The target is the Ferrous iron transporter FeoA-like domain-containing protein from unclassified Bacillota, possibly one domain of it.

Target sequence: MEKRRMGLDALRPGEYGVLREILMPGEAKARMEELGLLPETELSCLYRAPHASPAAYAVGGAVFALRKKDAAQIVVEAVR

Starting minibinder: SEEFTGEFYTIDLSDDGDDPKLTIYANVPKSRAQLERFEAAAYRAIERVANSKFSDELKKDLKDFIRKIIEIVRSRYEAAQAAAQ

All structures and all shifts in binding described here were computed, and none was checked by measurement.

## Mutant 1

D19Y, K21D and Y25V together gave a poorer predicted binder than the starting design. Binder loop residue D19 had formed a salt bridge with target K69 and a backbone hydrogen bond with R67, whereas tyrosine lay against target S53. D21 gained a salt bridge to R67 as binder D16 lost its own. On the binder's third strand, V25 kept target L35 and added F64. Losing the loop's polar links may have outweighed these gains.

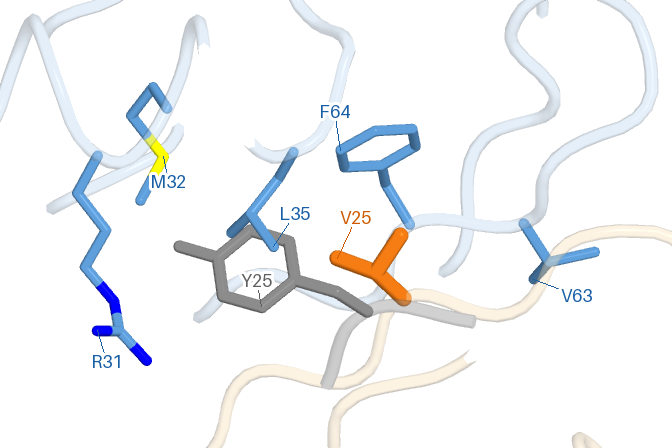
Y25V near target L35 and F64, with the old side chain gray, the new one orange and target residues blue. Dashes in these pictures mark polar contacts in a single prediction; a bond that most other predictions lack is treated as absent in the text.

## Mutant 2

With E3D, D19S and F65D, predicted affinity was much lower. F65, on the binder's second helix, had covered target Y47, P54, A55, A56 and A65; aspartate retained only P54. A small, charged side chain probably suited this largely nonpolar patch badly. S19 also gave up the salt bridge to target K69, while binder position 3 had no stable contact before or after.

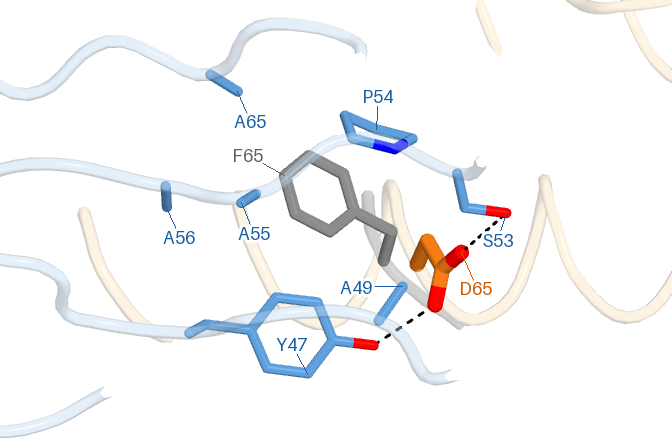
F65D beside target Y47, P54, A56 and A65.

## Mutant 3

The combination of D19K, D61N and F65Y was predicted to bind far more weakly. The complex could not be modelled reliably, so contacts could not explain the result. Lysine at binder position 19 might have been repelled by target R67 and K69. The other changes altered F65 and the helix residue that had hydrogen-bonded to target H51 and A52.

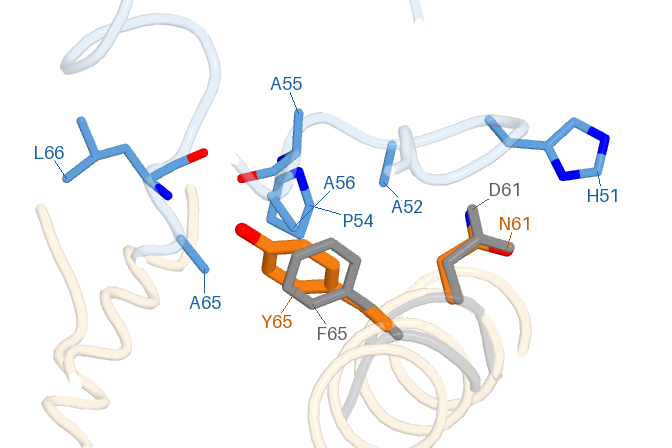
F65Y and D61N, laid onto the earlier design's pose, near target H51, A52 and P54.

## Mutant 4

Y25S with L62V was expected to hurt binding. Serine still touched target L35 and added F64, but the shorter valine on the binder's helix lost leucine's contact with target P54. Binder D61 also loosened from target H51, and binder R76 lost its hydrogen bond to target G61. A less well seated helix was one plausible cause.

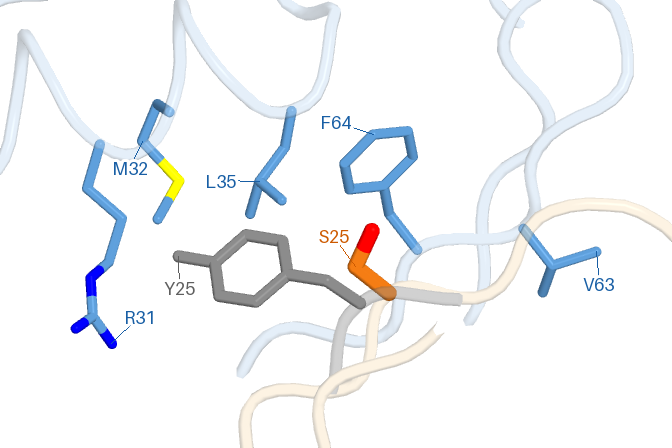
Y25S beside target L35 and F64.

## Mutant 5

T23I and F65W made a much poorer predicted binder. On the binder's third strand, isoleucine met target M32 and L66 where threonine had made only glancing contacts. Tryptophan kept target P54 and A65 and reached L66, but left Y47, A55 and A56. The larger ring may have fitted badly enough to cancel any benefit from I23.

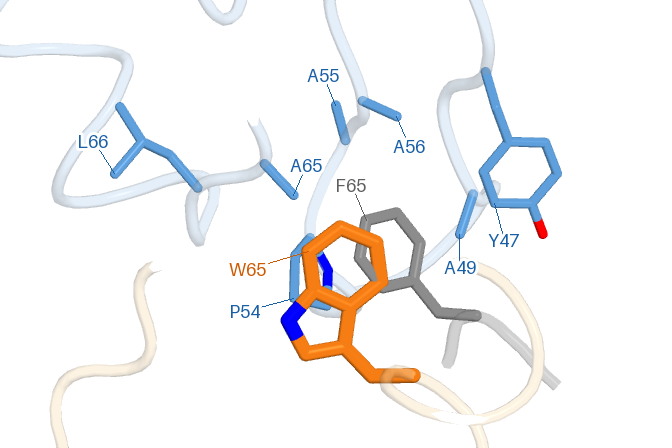
F65W among target Y47, P54, A65 and L66.

## Mutant 6

Predicted affinity was far lower with F65Y and K68V. Tyrosine retained most of phenylalanine's contacts and hydrogen-bonded to the backbone of target A55 and A56. Valine, like lysine before it, rested against target Y47. Binder L62 lost target P54, perhaps because accommodating the hydroxyl shifted the helix, but the contacts did not readily explain so large a drop.

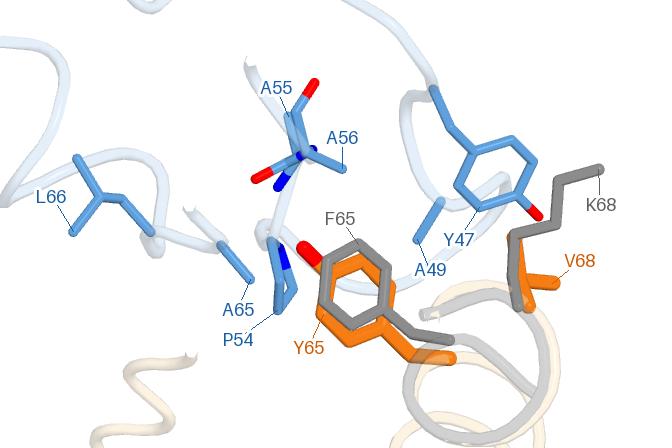
F65Y and K68V near target Y47, A55 and A56.

## Mutant 7

I24V and L58I left predicted affinity about unchanged, and the starting design remained the running best. Valine preserved both the backbone hydrogen bonding and the side-chain contact with target A65, as might be expected of a similar branched residue in a strand. On the binder's helix, I58 sat closer to target A52 than leucine had, with no net benefit.

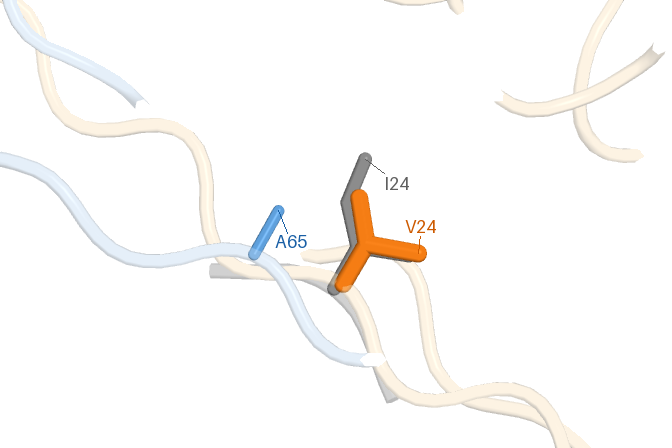
I24V beside target A65.

## Mutant 8

The mutant carrying Y25A, D61N and R76T was predicted to bind about as tightly as the running best and was not kept. Alanine touched target L35 and F64. N61 exchanged hydrogen bonds to target H51 and A52 for contact with P50, and T76 lost arginine's hydrogen bonds to the target backbone at G60 and G61. The salt bridge from binder D16 to target R67 also disappeared. Neither these polar links nor a ring at position 25 therefore seemed essential.

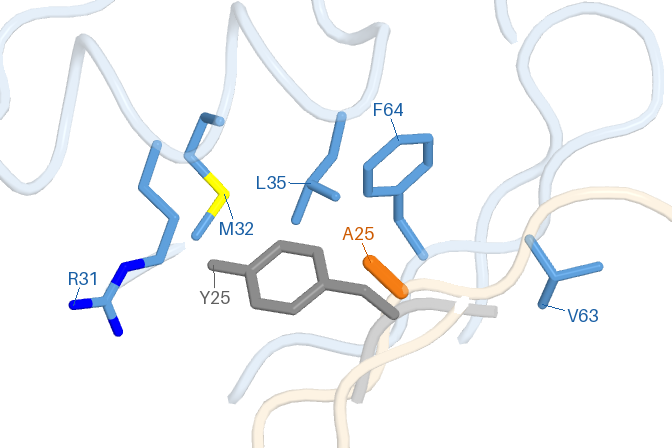
Y25A beside target L35 and F64.

## Mutant 9

V28L with F65Y was expected to hurt binding greatly. Leucine, in a binder loop, kept its contact with target G61 and added a backbone hydrogen bond. Tyrosine held only target P54 and A65, and binder L62 again lost P54. Every mutant with F65Y so far had fared badly alongside different changes, suggesting that even an added hydroxyl was unwelcome there.

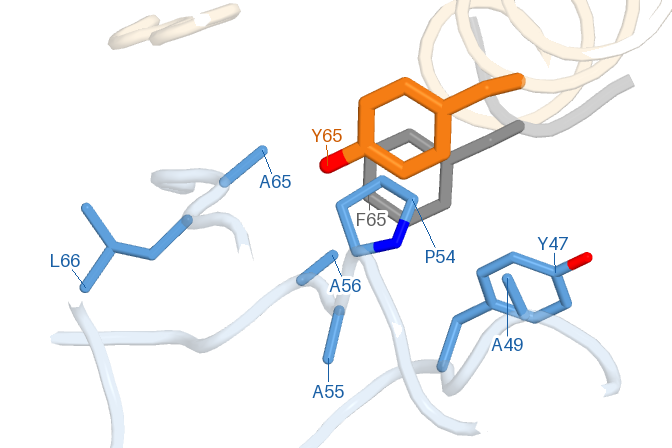
F65Y near target Y47, P54 and A65.

## Mutant 10

K21W, T23W and Y25M yielded a poorer predicted binder. Binder K21 had rested against target R67 and Y25 against L35, but their replacements only brushed those residues. W23 merely skimmed target A65 and L66, and binder D16 lost its salt bridge to R67. The new hydrophobic side chains apparently found no snug fit in this combination.

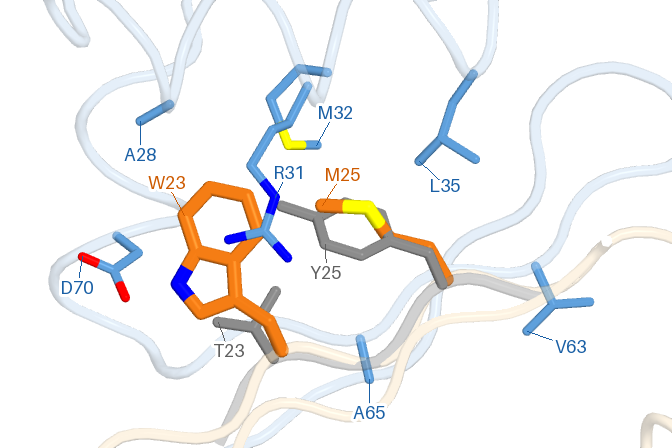
Y25M and T23W near target R31, M32, L35 and A65.

## Mutant 11

D12E with T23W was predicted to bind more tightly, and both changes entered the running best. On the binder's second strand, glutamate formed a salt bridge with target R31, which the shorter aspartate had scarcely reached. Tryptophan settled against target R31, M32, L35, F64 and L66, a mostly hydrophobic surface that threonine had left largely unused. Either change could have driven the gain. The looser fit of W23 in mutant 10 suggested that its placement depended on its neighbors.

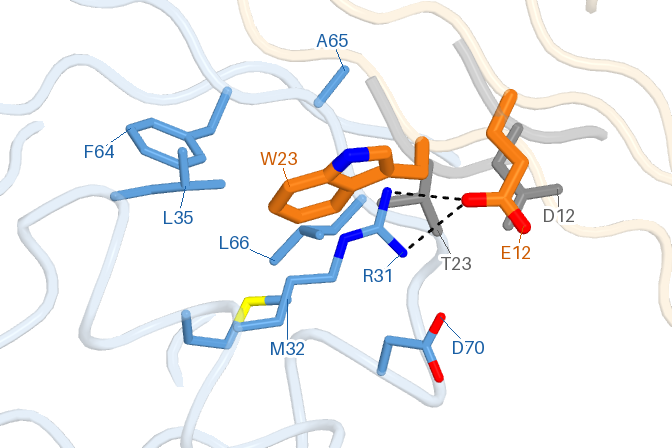
T23W and D12E beside target R31, M32, L35, F64 and L66.

## Mutant 12

Against the new running best, E12R, I24F and Y25V gave much lower predicted affinity. Arginine replaced the salt bridge with a positive charge close to target R31, probably causing repulsion. F24 kept the links to target A65. Binder Y25 had by now been touching target L35, A62 and F64, but valine retained only L35, and binder W23 lost F64 and L66.

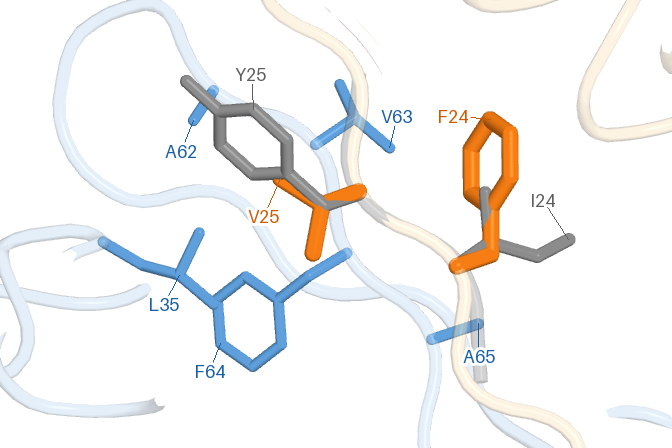
Y25V and I24F near target L35, A62, F64 and A65.

## Mutant 13

I24F, Y25H and R76K were together expected to hurt binding. F24 spread onto target V63 and F64 while staying paired with A65. The more polar H25 lost target A62, and K76 kept target V63 but lacked arginine's hydrogen bond to G60. Binder D19 also lost its salt bridge to target K69. With gains and losses mixed, the contacts identified no single cause.

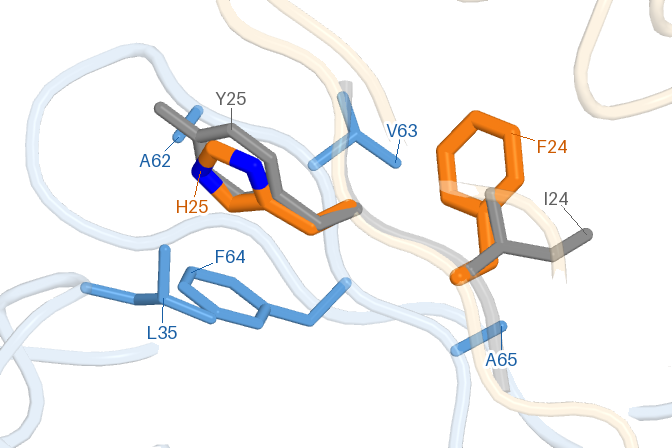
Y25H and I24F beside target L35, V63, F64 and A65.

## Mutant 14

Combining W23K, D61E and I69N produced a far poorer predicted binder. Lysine kept only L66 of tryptophan's hydrophobic partners on the target and placed a positive charge near R31, a likely double penalty. On the binder's helix, N69 made only faint contacts, as isoleucine had. E61 restored hydrogen bonds to target H51 and A52, which evidently did not compensate.

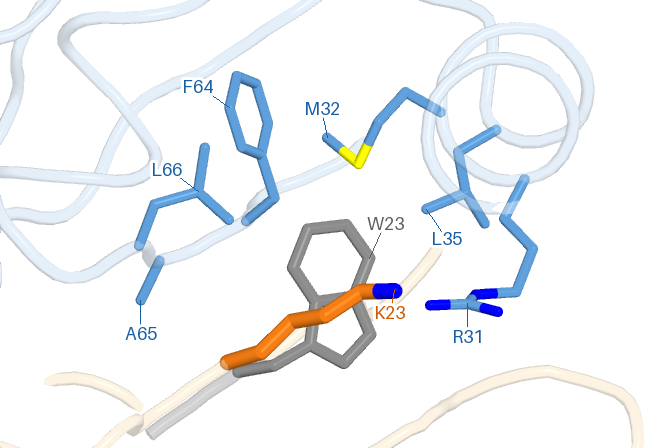
W23K among target R31, M32, L35 and L66.

## Mutant 15

Predicted affinity was higher with Y25F, A26V and D61T, and all were carried into the running best. Phenylalanine kept tyrosine's contacts with target L35, A62 and F64 without the polar hydroxyl. Valine, well suited to a strand, preserved backbone pairing with target V63 and added side-chain contact with it. T61 stayed peripheral, as aspartate had been, and binder L22 gained contact with target P54. Closer nonpolar packing along the strand was a plausible explanation, though no change was tested alone.

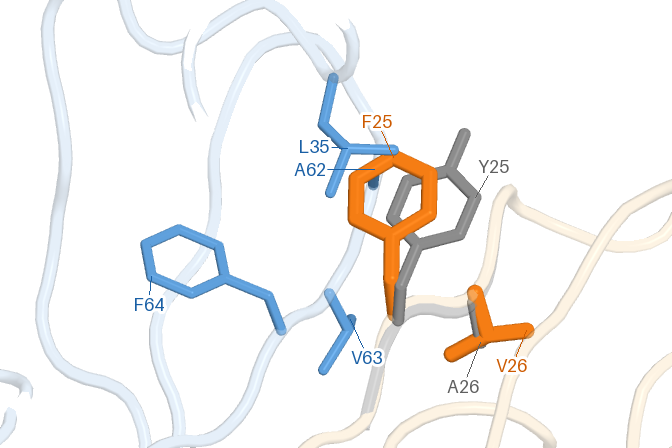
Y25F and A26V beside target L35, A62, V63 and F64.

## Mutant 16

With E12L and F65M, the binder was predicted to bind more weakly than the running best. Leucine could not form the salt bridge to target R31. Methionine kept most of phenylalanine's contacts but missed target A56, and binder L22 and L62 both lost target P54. The flexible chain may have filled the site less well than the ring, although the lost charge pair could also have been responsible.

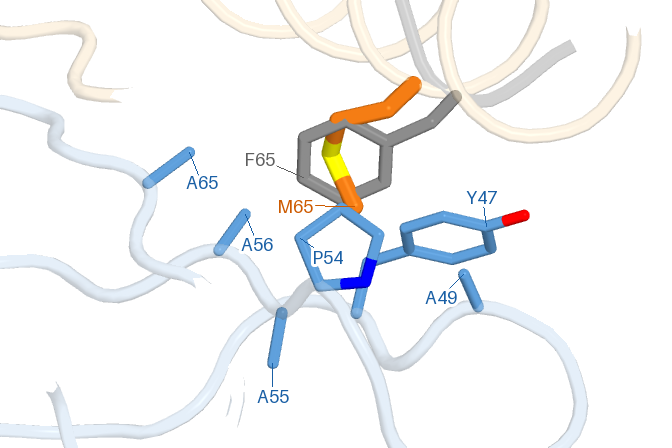
F65M among target Y47, P54, A55, A56 and A65.

## The final design

Mutant 15 was the best overall, carrying D12E, T23W, Y25F, A26V and D61T. It was a much better predicted binder than the starting design, with a confidently modelled interface.

Final sequence: SEEFTGEFYTIELSDDGDDPKLWIFVNVPKSRAQLERFEAAAYRAIERVANSKFSDELKKTLKDFIRKIIEIVRSRYEAAQAAAQ

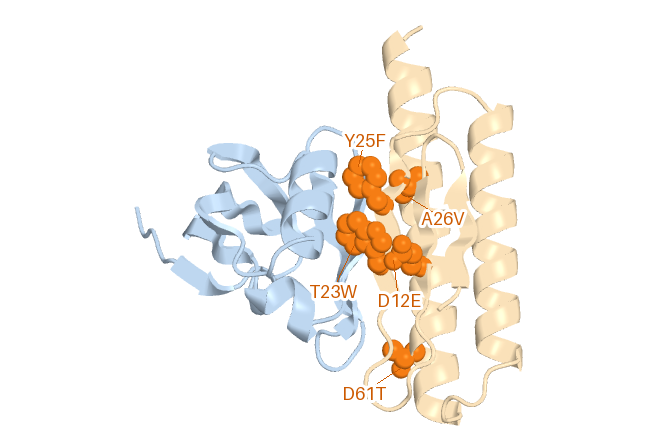
The final complex, with the target pale blue, the binder pale orange and side chains that differ from the start as orange spheres.

## What the predictions favored

The predictions favored a binder strand paired with the target's, through backbone hydrogen bonds from binder positions 24 and 26 to target A65 and V63. Isoleucine or valine suited position 24, and valine suited 26. Binder W23 and F25 covered the hydrophobic surface around target M32, L35, F64 and L66, although position 25 had also tolerated alanine in one combination.

On the binder's helix, the predictions favored phenylalanine at 65, against target Y47, P54, A55, A56 and A65, with L62 beside it on P54. Every mutant that replaced F65 was a poorer predicted binder, though each carried other changes. Polar contacts from binder positions 61 and 76 appeared dispensable.

Acidic side chains were favored opposite the target's basic ones, with binder E12 facing R31 and D19 facing R67 and K69. The predictions argued against positive charge at binder positions 12, 19 and 23, against phenylalanine at 24, and against a polar, bulkier or more flexible substitute for F65.